The starting design is a 113-residue nanobody that sits against the multifunctional methyltransferase subunit TRM112-like protein from Protostomia. All structures and binding effects described here are computed, and none has been measured.

Target sequence: MKLLTHNFLSSRFLKNVTTGYPLKLTIEEKNVVEAEIDVNFLKNVMVKIDYAVLYEAAKSVGEDENLPSPNAIVDIDSLNEQQLKQLHRVLVCLDVVIGSLECPETGRIFPIRDGIPNLLVNEDEVS

Starting design, numbered sequentially rather than by an antibody scheme: DVQLVESGGGLVQPGGSLRLSCAASESISNYNEMAWYRQGPGEQRELVAVILIFDSTIYADSVKGRFTISRDNAKNMVYLLMSNLRPEDTAVYYCNRLSRKPWGQGTQVTVSS

This is the structural model for those sequences.
Amino acid sequence: MKLLTHNFLSSRFLKNVTTGYPLKLTIEEKNVVEAEIDVNFLKNVMVKIDYAVLYEAAKSVGEDENLPSPNAIVDIDSLNEQQLKQLHRVLVCLDVVIGSLECPETGRIFPIRDGIPNLLVNEDEVS
Amino acid sequence: DVQLVESGGGLVQPGGSLRLSCAASESISNYNEMAWYRQGPGEQRELVAVILIFDSTIYADSVKGRFTISRDNAKNMVYLLMSNLRPEDTAVYYCNRLSRKPWGQGTQVTVSS
Repeated sequence: MKLLTHNFLSSRFLKNVTTGYPLKLTIEEKNVVEAEIDVNFLKNVMVKIDYAVLYEAAKSVGEDENLPSPNAIVDIDSLNEQQLKQLHRVLVCLDVVIGSLECPETGRIFPIRDGIPNLLVNEDEVS
Repeated sequence: DVQLVESGGGLVQPGGSLRLSCAASESISNYNEMAWYRQGPGEQRELVAVILIFDSTIYADSVKGRFTISRDNAKNMVYLLMSNLRPEDTAVYYCNRLSRKPWGQGTQVTVSS
């Protein structure tokens, strides 16, 4: 699971859940698959994500070193090379292989195995 | 391992439309991030569109408003609907999981008058 995917995940499909966001991420295993940097794509990603949530997810997996601070607006064109590489790494390259996602409202836990979050639930759990 | 096969490319005039298809050899419901990439002549491969597990989408700025990524998990298919095509959209298009190897053969799209 990419941290980009985590940024878009919620447990709102569950009964009695209003926002279900962000899901609490716990990591057991990570992997990195290298990809070429696409600056224009990163700009479009930054417009669509909650960067504070991304930063905290990266921190929880030990990947916050050289990430731009979440306390200011991130301008891709003003990043140094290390910051740009780290942002690309956490958004596109880093894979959470084993871990869990937890609903912040109900505590419902969804396992991550082989990089795949299991979000399958019974019909009586959904609205 | 899942095999991903791109198809639906061809020669089209500027302003035309194409739908690219990505056929998977097995279920794609387990793939959280599916993507279309393209590589123009002498260029680096670039990310064009991403579709996530709940059908959230992200597009490159150059294709936003013209291209639509979608998937059909029941058919094990990922699609790229391309409209208002321009000469600069000429490339080999690849389907893959986000930031994964190996690459398939791709499908050639040529936009020419």

The binder's CDR2 covers a hydrophobic surface formed by target Leu4, Phe8, Leu9, Phe41, Val45 and Leu119. CDR1 meets target Ile116 and Pro117, and its Glu33 hydrogen-bonds to target Thr5 and the backbone of Lys2. CDR3 lies by target Lys2, Val92 and Asp95. Each step makes substitutions in the best design so far, called the parent sequence, and is compared with it.

The first step is p.Leu98Ile. This CDR3 leucine rests against target Lys2 and Val92, and its backbone hydrogen-bonds to Lys2. The modelled interaction gets weaker, and the substitution is dropped. The variant cannot be placed reliably, so its contacts are unknown. Isoleucine branches closer to the backbone, which may suit this loop less well.

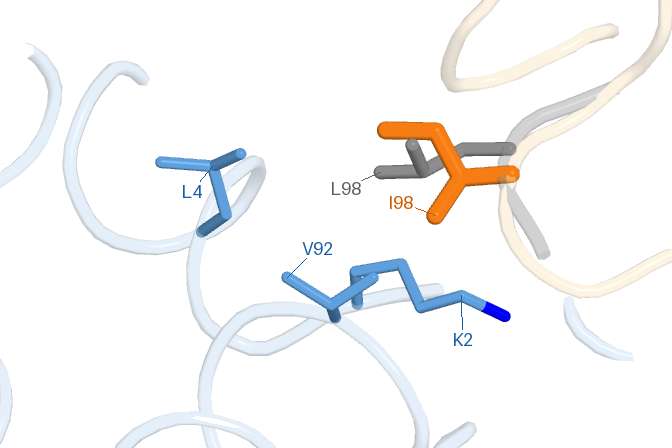
p.Leu98Ile is overlaid on the parent's pose near target Lys2, Leu4 and Val92, with the old side chain gray, the new one orange and target residues blue. Dashes in these pictures mark polar contacts in a single prediction; the text follows the consensus of the predictions, so the two can differ.

In p.Asn32Met/p.Tyr59Thr, the CDR1 asparagine being replaced hydrogen-bonds to the backbone of target Gly115 and touches Pro117, while the CDR2 tyrosine only grazes target Phe41 and Asn44. The pair is predicted to weaken binding greatly and is discarded. No dependable pose emerges to show which substitution is responsible.

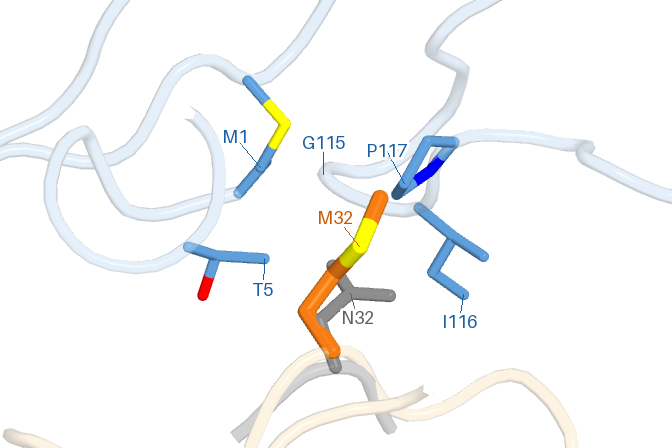
p.Asn32Met is overlaid on the parent's pose near target Gly115, Ile116 and Pro117.

The next step, p.Asn32Pro, changes only that asparagine beside target Gly115 and Pro117. The modelled interaction gets stronger, and this variant becomes the parent sequence. Pro32 lies against target Met1 and Pro117, and binder Tyr31 now reaches target Ile116, although binder Ser99 loses its hold on target Val92. The hydrogen bond to Gly115 is dispensable here. Proline probably helps by fitting between nonpolar neighbours and restraining the loop.

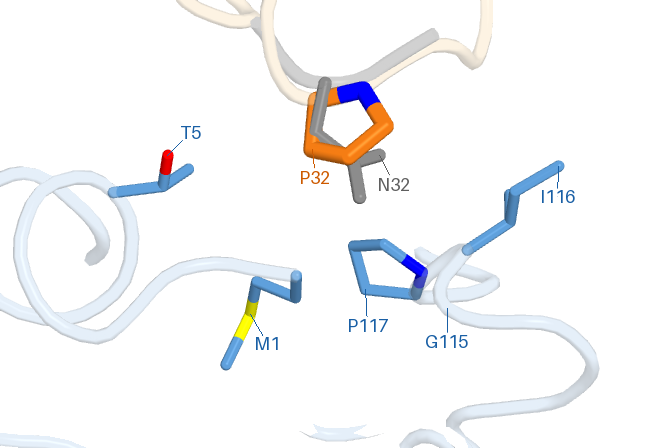
p.Asn32Pro is shown with target Met1, Gly115, Ile116 and Pro117.

With p.Pro32Val/p.Phe54Ala, the binder exchanges the proline touching target Met1 and Pro117 and the CDR2 phenylalanine covering target Leu9 and Leu119. The result is far inferior by the score and is set aside. Its pose is uncertain. A looser loop or the loss of a large hydrophobic side chain could each account for the drop.

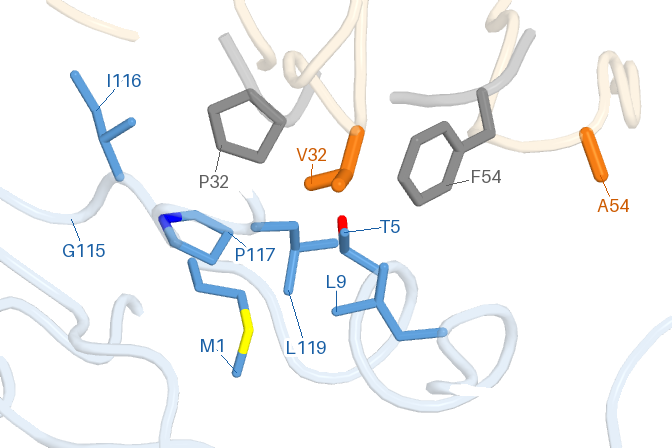
p.Pro32Val/p.Phe54Ala is shown with target Met1, Leu9, Pro117 and Leu119.

The step p.Phe54Met/p.Tyr59Phe replaces the same ring over target Leu9 and Leu119, along with Tyr59, whose backbone now hydrogen-bonds to target Asn44. Predicted binding is essentially unchanged, so the parent sequence stays. Met54 leans on target Phe13 instead, and Phe59 keeps the backbone bond, which needs no hydroxyl. The flexible methionine seems to trade one hydrophobic contact for another.

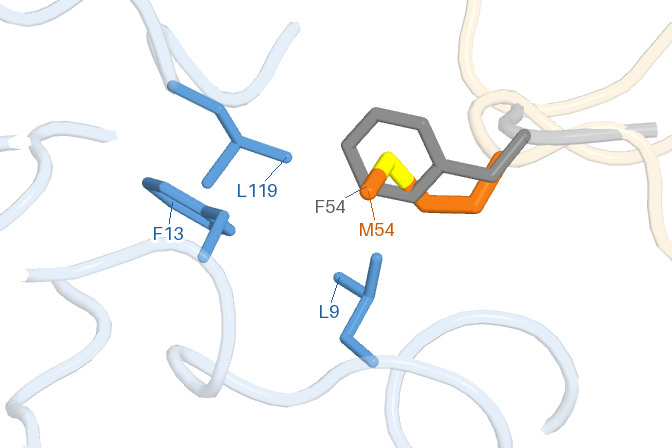
p.Phe54Met is shown with target Leu9, Phe13 and Leu119.

In p.Ile58Leu/p.Arg100Leu, the CDR2 isoleucine is nestled among target Leu4, Phe8, Phe41 and Val45. The CDR3 arginine forms a salt bridge with target Asp95, though it also lies near the like-charged Lys2. The modelled interaction gets much weaker, and neither substitution is kept. There is no trustworthy pose to inspect, but leucine cannot form the salt bridge, and its shape may fit the pocket at position 58 poorly.

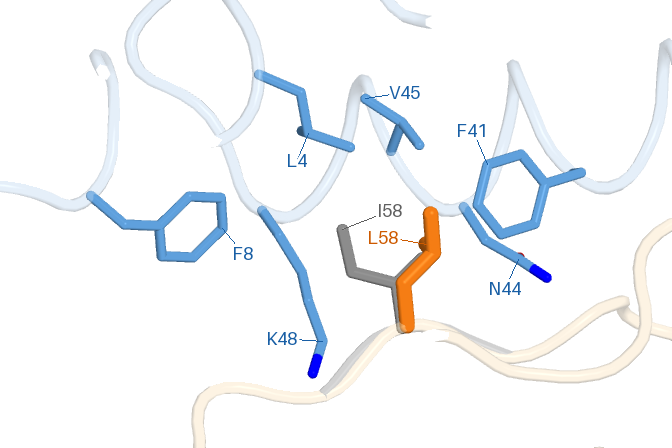
p.Ile58Leu is overlaid on the parent's pose among target Leu4, Phe8, Phe41 and Val45.

Next, p.Phe54Tyr/p.Leu98Thr adds a hydroxyl to the ring on target Leu9 and Leu119 and shortens the side chain against target Lys2. This is predicted to weaken binding and is not carried forward. Thr98 still touches Lys2, but Tyr54 only brushes its neighbours, and binder Ser56 and Ile58 lose contact with target Phe8. The hydroxyl may be unwelcome on this nonpolar patch. Alternatively, threonine may share a drawback with isoleucine at position 98, since both branch near the backbone.

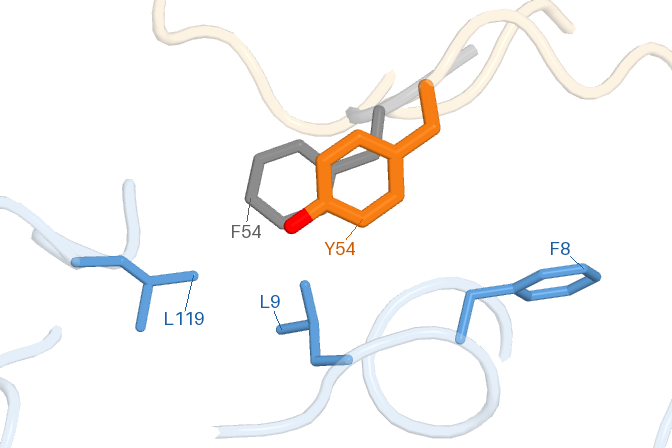
p.Phe54Tyr is shown with target Phe8, Leu9 and Leu119.

The step p.Leu52Trp/p.Phe54Ile alters two CDR2 residues, the leucine on target Phe8 and the phenylalanine on target Leu9 and Leu119. By the score it is greatly inferior, and the parent sequence stands. The binder's position is unresolved. Tryptophan may crowd the interface, or isoleucine may fail to span the two target leucines.

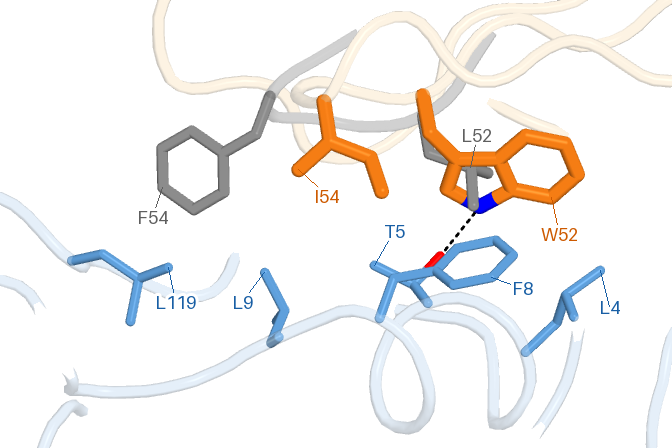
p.Leu52Trp/p.Phe54Ile is shown with target Leu4, Phe8, Leu9 and Leu119.

In p.Leu52Ser/p.Ser99Leu, the leucine on target Phe8 changes along with a CDR3 serine that skims target Val33, Glu34, Ala35 and Val92. Binding is predicted to weaken sharply, so both are dropped. Ser52 still meets Phe8, and Leu99 settles against Val33, Ala35 and Val92, but binder Phe54 loses target Leu119. Serine offers little hydrophobic surface, a likely cost, although Leu99 could also be displacing the binder.

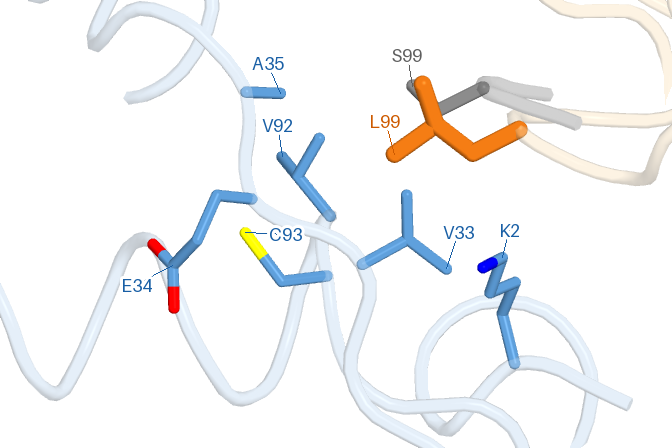
p.Ser99Leu is shown with target Val33, Glu34, Ala35 and Val92.

The substitution p.Leu52Val shortens the side chain on target Phe8 by one carbon. The modelled interaction gets weaker, and leucine is retained. Val52 still touches Phe8 and binder Ile53 gains target Leu9, while binder Asn30 loses target Ile116. Since nothing else is substituted, the result suggests that leucine's length and shape fill this space better.

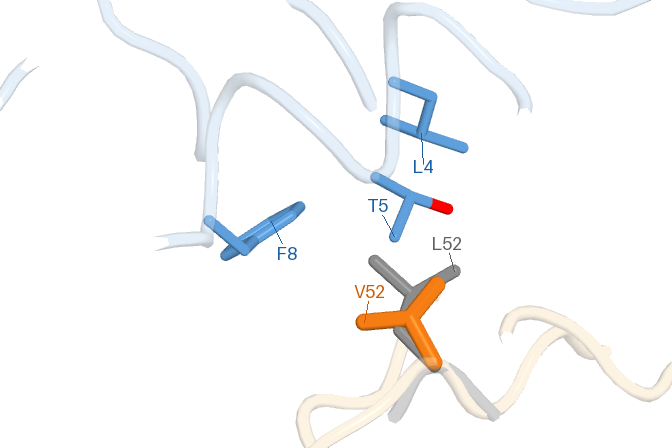
p.Leu52Val is shown with target Leu4, Thr5 and Phe8.

With p.Leu52Phe/p.Arg100Lys, the residue on target Phe8 grows, and the arginine paired with target Asp95 becomes a shorter positive residue. The variant is far inferior by the score and is discarded. Phe52 spreads across target Leu4, Thr5 and Phe8, but Lys100 finds no lasting partner, and binder Asn30 and Tyr31 come away from target Ile116. The ring may push CDR1 out of place, and positive charge alone does not preserve the salt bridge in this variant.

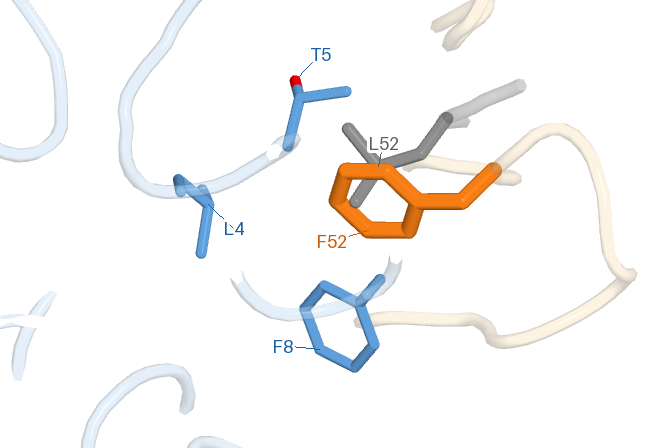
p.Leu52Phe is shown with target Leu4, Thr5 and Phe8.

The step p.Tyr31Leu/p.Ser99Asn replaces the CDR1 tyrosine on target Ile116 and the serine loosely adjoining target Val33, Glu34, Ala35 and Val92. It is predicted to strengthen binding greatly and gives the new parent sequence. Leu31 keeps the contact with Ile116, and Asn99 hydrogen-bonds to the backbone of Val33. Binder Glu33 also gains target Met1. Asparagine plausibly reaches a strand backbone that serine cannot, and leucine may fit Ile116 more neatly, but their contributions cannot be separated.

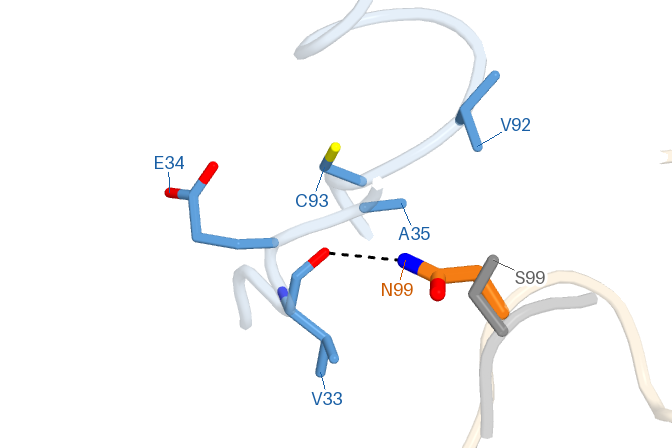
p.Ser99Asn is shown with target Val33, Glu34, Ala35 and Val92.

In p.Pro32Ile/p.Arg100Glu, the proline now contacts target Met1, Ile116 and Pro117, and the arginine still pairs with target Asp95. The modelled interaction gets far weaker, and the pair is rejected. Ile32 touches target Thr5 and Pro117, binder Leu31 loses target Ile116, and Glu100 sits close to Asp95. Turning attraction into repulsion is a likely penalty, perhaps compounded by a disturbed CDR1.

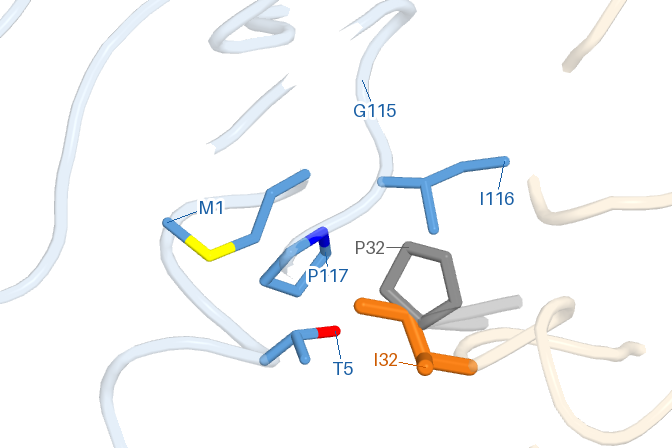
p.Pro32Ile is shown with target Met1, Thr5, Ile116 and Pro117.

Then p.Asn30Ile/p.Ser56Asp changes a CDR1 asparagine at the fringe of target Ile116, Pro117 and Leu120, and a CDR2 serine touching target Phe8. The variant is inferior by the score and is not adopted. Ile30 rests on Ile116, Asp56 stays against Phe8, and binder Lys64 gains a hydrogen bond to target Asn44. These contacts do not explain the decline.

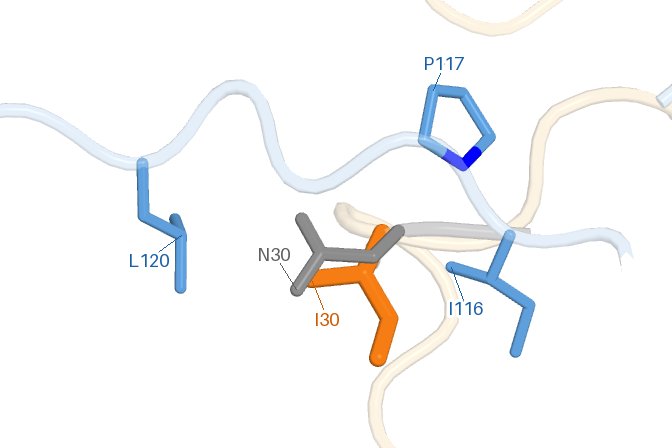
p.Asn30Ile is shown with target Ile116, Pro117 and Leu120.

The step p.Pro32Tyr/p.Val50Phe puts aromatic rings in place of the proline by target Met1, Ile116 and Pro117 and the CDR2 valine on target Phe41. Predicted binding weakens, leaving the parent sequence in place. Tyr32 reaches target Thr5, Leu9, Pro117 and Leu119, and Phe50 touches target Leu4 and Phe41. However, binder Phe54 loses Leu119 and binder Ile58 loses Leu4. The rings appear to take over surfaces that their neighbours already covered.

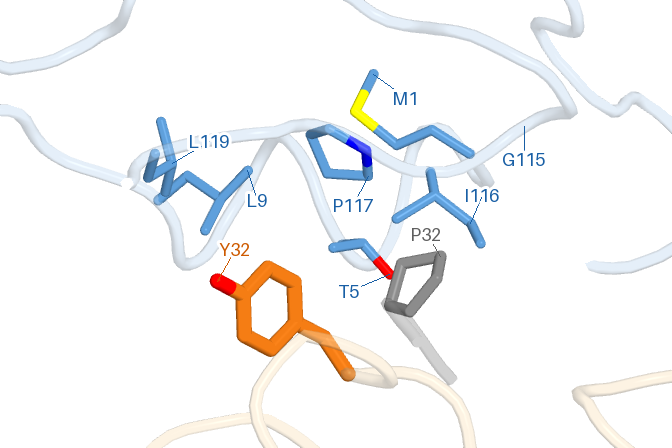
p.Pro32Tyr is shown with target Thr5, Leu9, Pro117 and Leu119.

In p.Asp55Gly/p.Ser56Asp, a CDR2 aspartate with no persistent target contact changes together with the serine beside target Phe8. The modelled interaction gets stronger, and the variant becomes the parent sequence. Gly55 makes no regular contact, Asp56 lies against Phe8, and binder Pro32 loses target Ile116, so the contacts do not account for the gain. Asp56 also occurs in the inferior p.Asn30Ile/p.Ser56Asp variant. Its benefit, if any, may depend on context, with glycine perhaps easing the turn or avoiding adjacent negative charges.

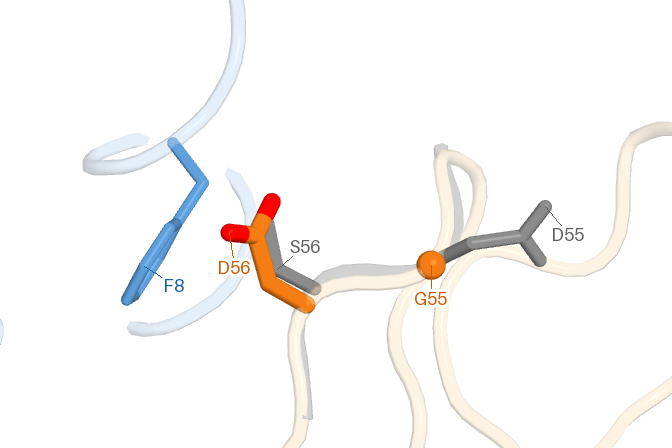
p.Asp55Gly/p.Ser56Asp is shown with target Phe8.

The best design overall carries p.Tyr31Leu/p.Asn32Pro/p.Asp55Gly/p.Ser56Asp/p.Ser99Asn. It is far superior to the starting design by the score, and its interface is predicted with confidence.

Final sequence: DVQLVESGGGLVQPGGSLRLSCAASESISNLPEMAWYRQGPGEQRELVAVILIFGDTIYADSVKGRFTISRDNAKNMVYLLMSNLRPEDTAVYYCNRLNRKPWGQGTQVTVSS

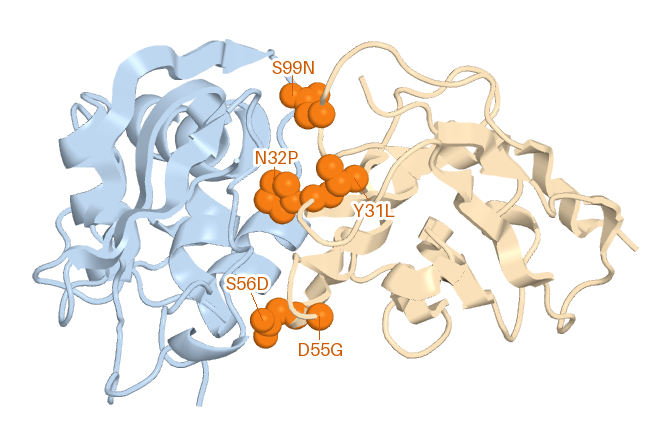
The whole final complex shows the target in pale blue, the binder in pale orange and side chains that differ from the start as orange spheres.

For this target, the predictions favor a closely fitted hydrophobic centre. Binder Leu47, Val50 and Ile58 cover target Phe41, Leu52 covers target Leu4 and Phe8, and Phe54 spans target Leu9 and Leu119, with methionine apparently tolerated in its place. In CDR1 they favor compact nonpolar residues, with Leu31 on target Ile116 and Pro32 among target Met1, Thr5 and Pro117. The Gly55 and Asp56 pair is preferred in CDR2, for uncertain reasons.

Around that centre, the predictions favor well-placed polar groups. Binder Glu33, never varied here, hydrogen-bonds to target Thr5 and the Lys2 backbone. Leu98 lies along target Lys2, Asn99 bonds to the backbone of target Val33, and Arg100 forms salt bridges with target Asp95 and Asp114.

The clearest choices to avoid, each tested alone, are valine at binder position 52 and isoleucine at 98. Paired substitutions also argue, less directly, against replacing Pro32 or Arg100, especially with a negative charge facing target Asp95, and against bulky rings at binder positions 50 and 52. Added contacts often accompany weaker predicted binding here, so a side chain should fit its own site without displacing its neighbours.